# Designing a nanobody against a YokE-like PH domain

The target is a YokE-like PH domain-containing protein from a Chloroflexota bacterium, and the sequence used may be just one domain of it. The starting binder is a nanobody.

Target: MAQQDNAKRLEALGGLGPSAVPSVLGALMRDEEVLLVLPGMTGALVLTGHRLILVRTRLPVEASGAGIRSIPYDRITDYRFSTSRRGGLFFARSGSRQADSFTIGYERRWAPVAADAEQLLEVLIRRARQTDVSKPA

Starting design: QVQLVESGGGLVQAGGSLRLSCAASRSISSIKIWGWYRQAPGKQRELVADILGNNDTAYADSVKGRFTIARDNAKNTAYLQMNSLKPEDTAVYYCNAFRLGIGRNFLWGQGTQVTVSS

Predicted structure:
Amino acid sequence: MAQQDNAKRLEALGGLGPSAVPSVLGALMRDEEVLLVLPGMTGALVLTGHRLILVRTRLPVEASGAGIRSIPYDRITDYRFSTSRRGGLFFARSGSRQADSFTIGYERRWAPVAADAEQLLEVLIRRARQTDVSKPA
Amino acid sequence: QVQLVESGGGLVQAGGSLRLSCAASRSISSIKIWGWYRQAPGKQRELVADILGNNDTAYADSVKGRFTIARDNAKNTAYLQMNSLKPEDTAVYYCNAFRLGIGRNFLWGQGTQVTVSS
Repeated sequence: MAQQDNAKRLEALGGLGPSAVPSVLGALMRDEEVLLVLPGMTGALVLTGHRLILVRTRLPVEASGAGIRSIPYDRITDYRFSTSRRGGLFFARSGSRQADSFTIGYERRWAPVAADAEQLLEVLIRRARQTDVSKPA
Repeated sequence: QVQLVESGGGLVQAGGSLRLSCAASRSISSIKIWGWYRQAPGKQRELVADILGNNDTAYADSVKGRFTIARDNAKNTAYLQMNSLKPEDTAVYYCNAFRLGIGRNFLWGQGTQVTVSS
């Protein structure tokens, strides 16, 4: 069974703080490729082939390291990128309850990456909703 | 500056086959997604197929079982094999690539016409 090259994954995760990298690597499935990292002020948004991952470095209830939440693309019920004075905000939710949502702010210098993330996320959500995702045998 | 160049389009009879190719003009080691989209006259552009770097693929329902996407990392090229073509497959086909990195992550080709006559 072929294993994903961890050096490629480490390079792809270069926008994360060093304390979050091992947690994200450990949470990835064997076939799961990291496609984009959007660095944020209190964490990061990571887009993979299967889901978005919210990495937070300052969750009040987290005892050690980064808090990690994820939403498979076919479970996203709402998302939004919006402009703020400092750059922007990303919001996503997977249900109707407040606890099913999360937000990351990002600095203005990351606005071009956020614009690319928005386009990529639309593609990945459409892909998940409109197609049968398949893997090589 | 990197450009995507599509080739392989043309006129074909229904039931026939075509193979589209999309090559990056320079070597890009970090292309993560190759995609093919199409746009028929009077319709919006739609996803036909995509393939991730780990060969994970997805297909629109209308082409499943007839079209196959593949990539050749050594050549920085993606292919769309289109079999059992139907007149409703007539469209301009666009290649798209996403690469990891800051800035210009998305690349689009100029498109190639595929026309399927009945």

All structures and binding effects here are computed, not measured. Residues are numbered sequentially along each chain, without an antibody numbering scheme.

The nanobody's CDR1 places K32 and I33 against the target's strand residue L35, and K32 forms a salt bridge with target E33. In CDR2, G53 and N54 hydrogen-bond to the target's D31–E33 loop, while D50, L52, D56 and A58 gather around its helical R127. In CDR3, F98, L100, N105 and F106 cover a patch that includes target L35, L36, D116, Q119 and L120. Framework K64 pairs with target D132.

Each candidate carries mutations in the nanobody and is compared with the incumbent, the best design so far.

## 1. I33N/N55D

I33N/N55D is predicted to bind much more weakly. I33 packs against target L35, whereas N55 has no steady contact. Polar asparagine is plausibly a poor partner for leucine, but the candidate has no reliable pose in which to check this.

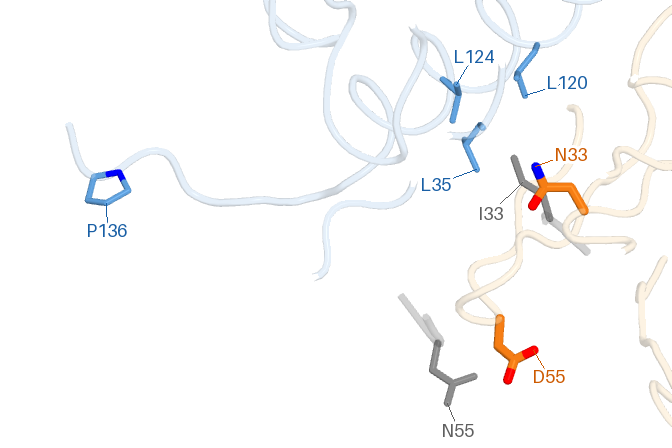
I33N/N55D near target L35, L120 and L124, with old side chains gray, new ones orange and target residues blue. The close-ups each come from a single predicted structure, whose polar contacts are dashed; the text goes by what most predictions agree on, which may be fewer bonds.

## 2. D56L/F98W

D56L/F98W is predicted to impair binding. In the incumbent, D56 makes a backbone hydrogen bond to target R127, and F98 lies against target L35, L36 and L120. The candidate cannot be placed with confidence, so both lost charge and added bulk remain possible causes.

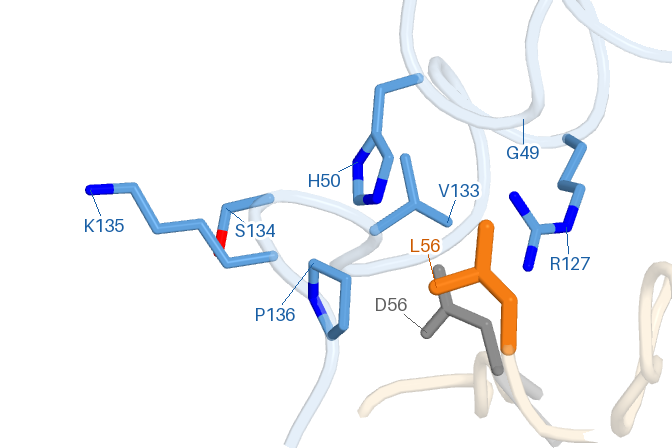
D56L with target G49, H50 and R127.

## 3. I33P/F106N

I33P/F106N is predicted to destabilize the complex severely, and no dependable pose emerges. I33 rests on target L35, and F106 on target D116, Q119 and L120. Proline may distort CDR1, while asparagine gives up a broad aromatic surface.

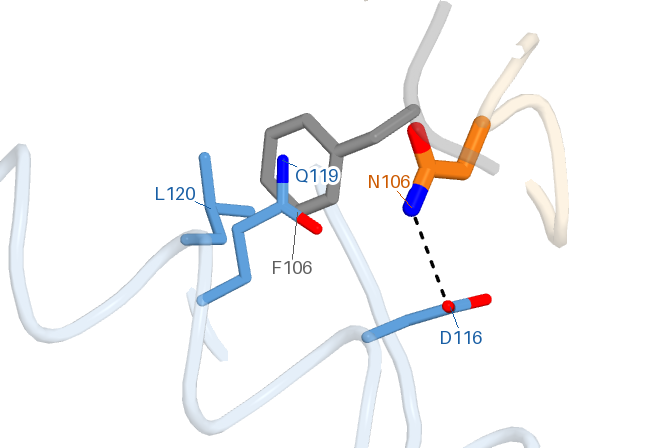
F106N with target D116, Q119 and L120.

## 4. T57A/G103P

T57A/G103P is predicted to bind more tightly and becomes the incumbent. Neither site contributes much directly: A57 only grazes target R127, as threonine did, and P103 loses glycine's faint contact with target D116.

The pose shifts, however. Framework Y37 gains a hydrogen bond to target R126, F98 trades target L36 for Q119, and L100 reaches target D116. K32 gives up its salt bridge and packing. Proline may stiffen CDR3 in a useful shape, although its effect cannot be separated from that of T57A.

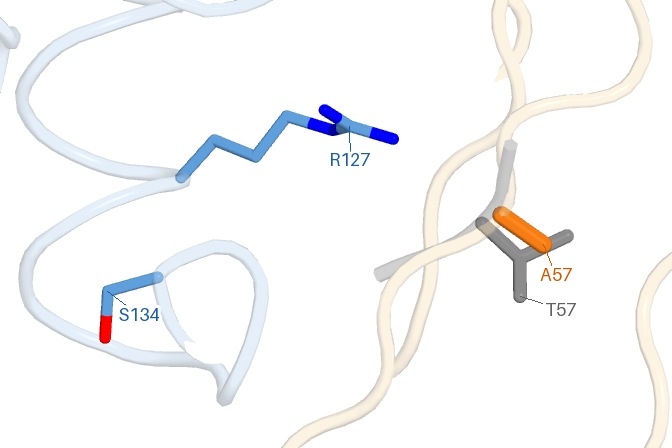
T57A with target R127 and S134.

## 5. D50E/N54F

D50E/N54F is predicted to impair binding greatly. The longer E50 keeps the salt bridge to target R127 and adds one to R126. F54, however, loses asparagine's hydrogen bonds to the target's D31–E33 loop, and G53 also lets go as the pose moves. The extra charge pairing apparently cannot make up for releasing this loop.

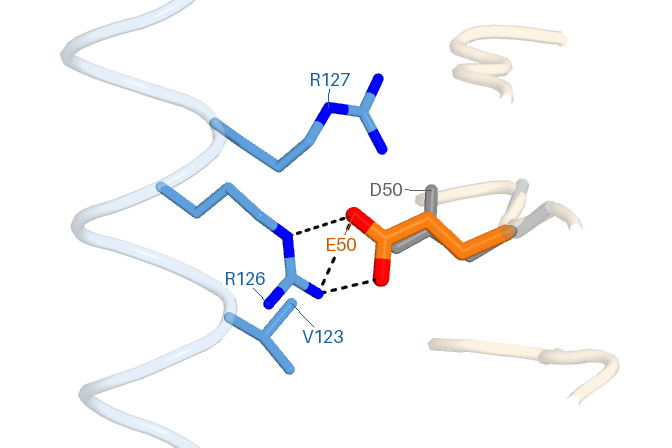
D50E with target V123, R126 and R127, the old binder overlaid on the new pose.

## 6. G101S/F106W

With G101S/F106W, the nanobody is predicted to bind far more weakly. W106 extends phenylalanine's packing from target Q119 and V123 to D116 and L120, and hydrogen-bonds to Q119. Meanwhile, S101 loses the backbone hydrogen bond to target D116, and both F98 and L100 lose packing. The larger ring may gain its contacts at the expense of the rest of CDR3.

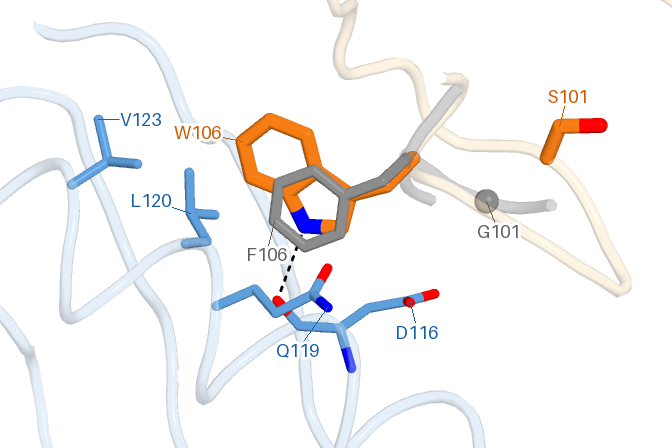
G101S/F106W with target D116, Q119, L120 and V123, the old binder overlaid on the new pose.

## 7. G53H/G101H

G53H/G101H is predicted to destabilize the complex. The two glycines make backbone hydrogen bonds to target E33 and D116, respectively, and neither histidine preserves its bond. The shifted pose gains bonds elsewhere but loses those of Y37 and N54. Position 53 may have little room for a side chain.

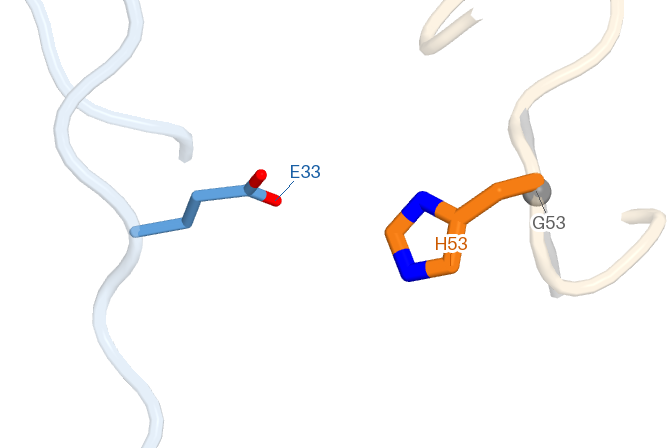
G53H with target E33, the old binder overlaid on the new pose.

## 8. L52Q/G53A

Much weaker binding is predicted for L52Q/G53A. Q52 still lies against target R127 but loses leucine's contact with target G49. Even the small A53 fails to keep the bond to target E33, and N54 releases target D31. This again suggests a close fit around G53, though the polar Q52 may share responsibility.

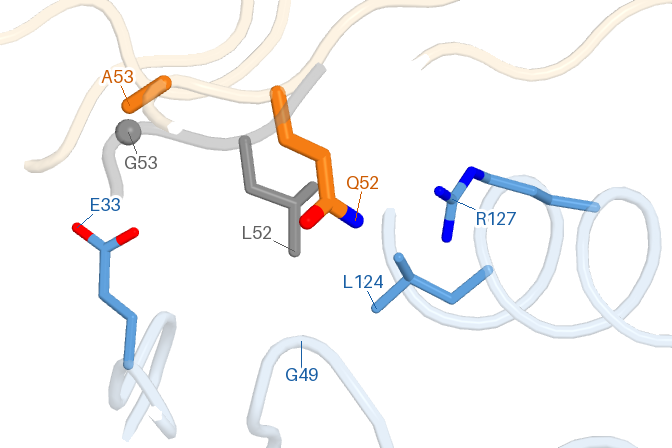
L52Q/G53A with target E33, G49, L124 and R127.

## 9. L100Y/G101S

L100Y/G101S is predicted to impair binding severely. In the incumbent, L100 packs against target L36 and D116, beside the backbone bond from G101. Tyrosine may be too bulky here, but the candidate's placement is uncertain, and G101S is also present.

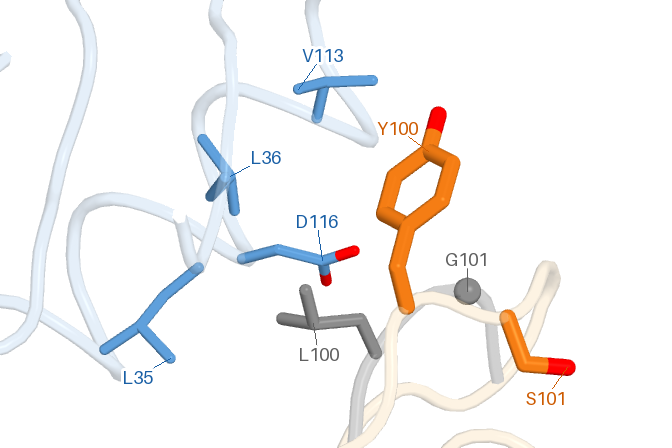
L100Y/G101S with target L35, L36, V113 and D116.

## 10. F98K/G101A

F98K/G101A is predicted to bind far more weakly, with no trustworthy pose. F98 covers target Q119 and L120, so lysine would bring a charge to a largely nonpolar contact, which is probably costly. Alanine may also disturb the bond between G101 and target D116.

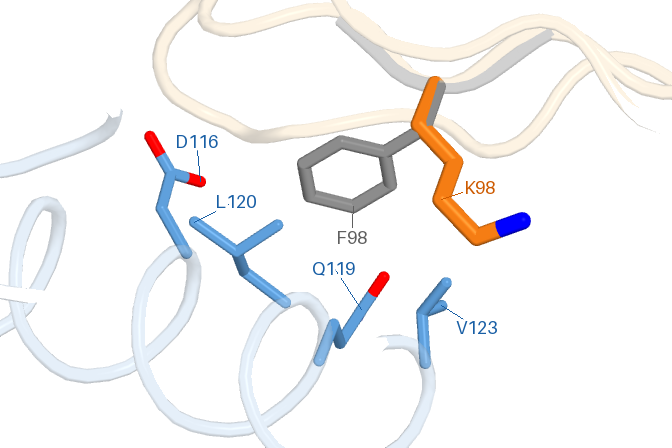
F98K with target D116, Q119, L120 and V123, the variant overlaid on the earlier pose.

## 11. N54D/G101S

N54D/G101S is predicted to destabilize the complex. Neither new residue keeps a steady target contact, and G53 loses its bond too. Aspartate resembles asparagine in shape, but it lacks the amide's hydrogen-bond donor and is likely repelled by the target's acidic D31–E33 loop.

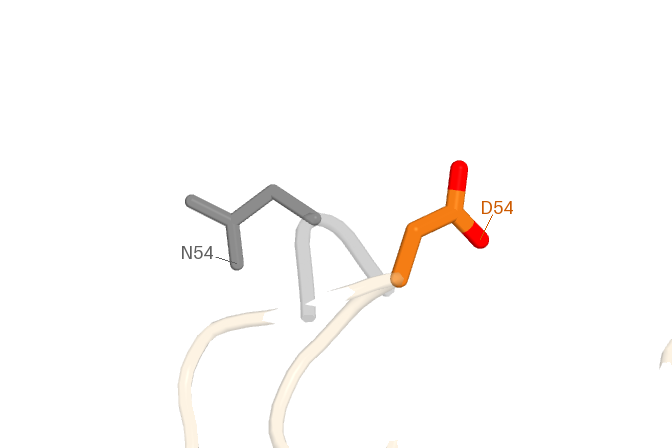
N54D, the old binder overlaid on the new pose, with no target residue close enough to draw.

## 12. L52S/Y59K

For L52S/Y59K, the prediction is much weaker binding. L52 lies against target G49 and R127, while Y59 merely brushes target Q130–D132. No convincing pose is found. Serine probably leaves a gap, and lysine may be unwelcome on this arginine-bearing face.

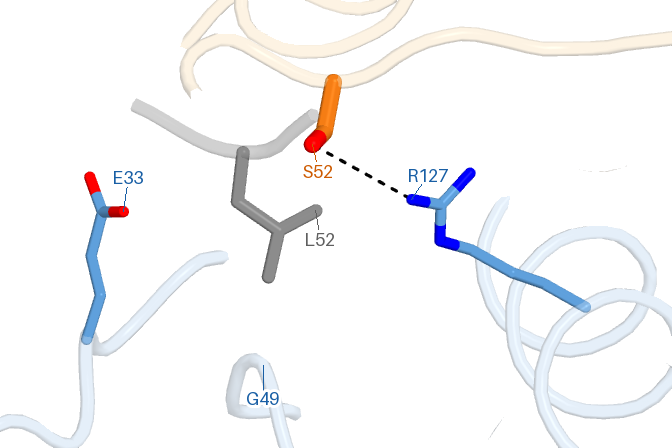
L52S with target E33, G49 and R127.

## 13. G101F/I102S

G101F/I102S is predicted to improve binding and replaces the incumbent. F101 retains the backbone hydrogen bond to target D116, so that bond does not require glycine. S102 lightly touches D116, whereas isoleucine had no steady contact. These small differences do not explain the gain, and neither mutation can be credited alone.

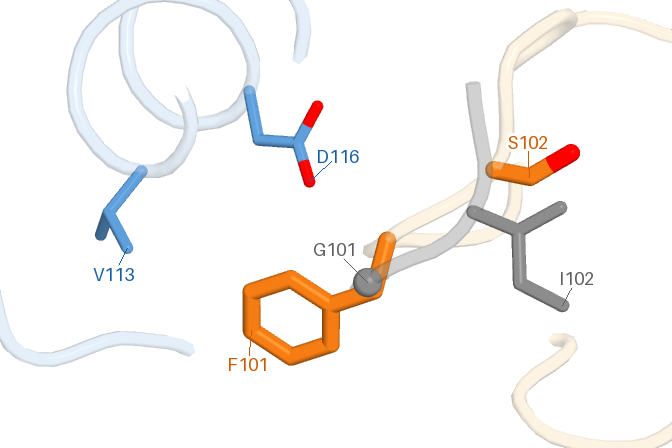
G101F/I102S with target V113 and D116.

## 14. L52F/F98W

L52F/F98W is predicted to destabilize the complex greatly. It enlarges both L52, which packs against target G49 and R127, and F98, which packs against target Q119 and L120. Crowding is a reasonable inference, although the pose is too uncertain to show it.

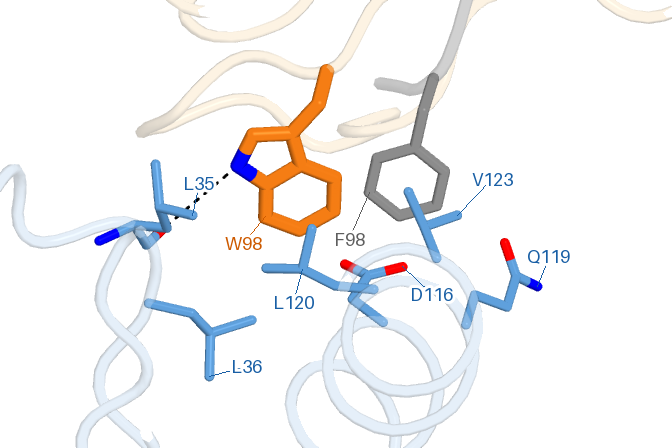
F98W with target L35, L36, D116, Q119, L120 and V123.

## 15. K32N/F106H

K32N/F106H is predicted to stabilize the complex and is carried forward. N32 drops lysine's marginal contact with target L35, and H106 meets target Q119 and V123 more lightly than phenylalanine does. Elsewhere, F101 now packs against target L36. A smaller ring may let CDR3 settle, but K32N could also be responsible.

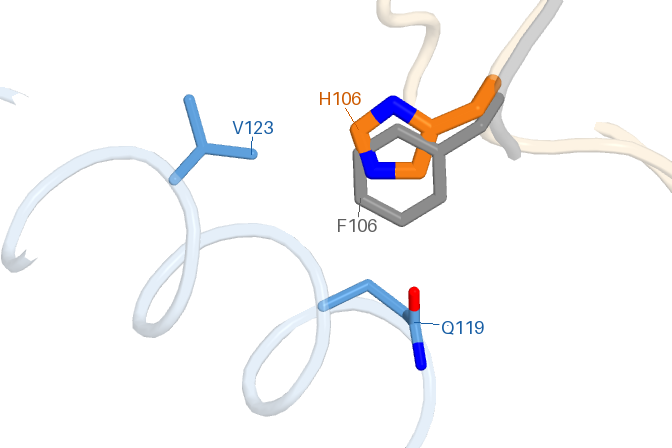
F106H with target Q119 and V123.

## 16. L52G/Y59P

L52G/Y59P is predicted to bind much more weakly and yields no credible pose. Glycine removes the side chain that covers target G49 and R127. Y59 now shares a backbone hydrogen bond with target D132, which proline, being rigid and lacking an amide hydrogen, could disrupt.

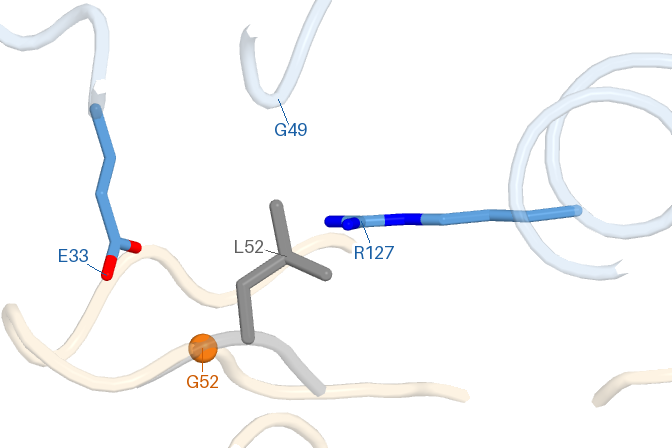
L52G with target E33, G49 and R127.

## What the target wants

The best design is candidate 15, which accumulates K32N/T57A/G101F/I102S/G103P/F106H. Its interface is modelled with confidence, and it is predicted to bind far more tightly than the starting design.

Final design: QVQLVESGGGLVQAGGSLRLSCAASRSISSINIWGWYRQAPGKQRELVADILGNNDAAYADSVKGRFTIARDNAKNTAYLQMNSLKPEDTAVYYCNAFRLFSPRNHLWGQGTQVTVSS

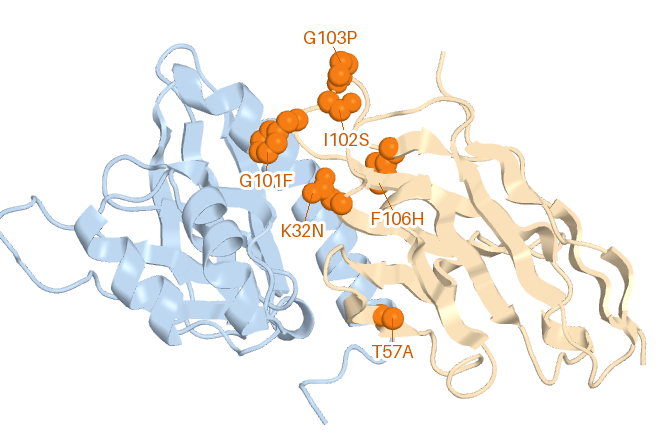
The final complex, with the target pale blue, the binder pale orange and side chains that differ from the start as orange spheres.

Around target R127, the predictions favor acidic side chains at binder positions 50 and 56 and leucine at 52. Framework Y37 bonds to target R126, while Y59 and K64 hold target D132. At the target's acidic D31–E33 loop, they favor a compact glycine at 53 and a neutral hydrogen-bond donor, asparagine, at 54.

The patch spanning target L36 and D116–V123 appears to suit the hydrophobic F98, L100 and F101, with the backbone of F101 and the polar N105 bonding to target D116. Position 106 tolerates histidine and only light contact.

The predictions argue against added bulk at binder positions 53, 98, 100 and 106, against charge at 54 or 98, and against replacing I33 or L52. Because the mutations come in pairs, each single-position preference remains an inference. Overall, the predictions favor preserving the CDR2 hydrogen bonds and CDR3 packing together over adding contacts at any one residue.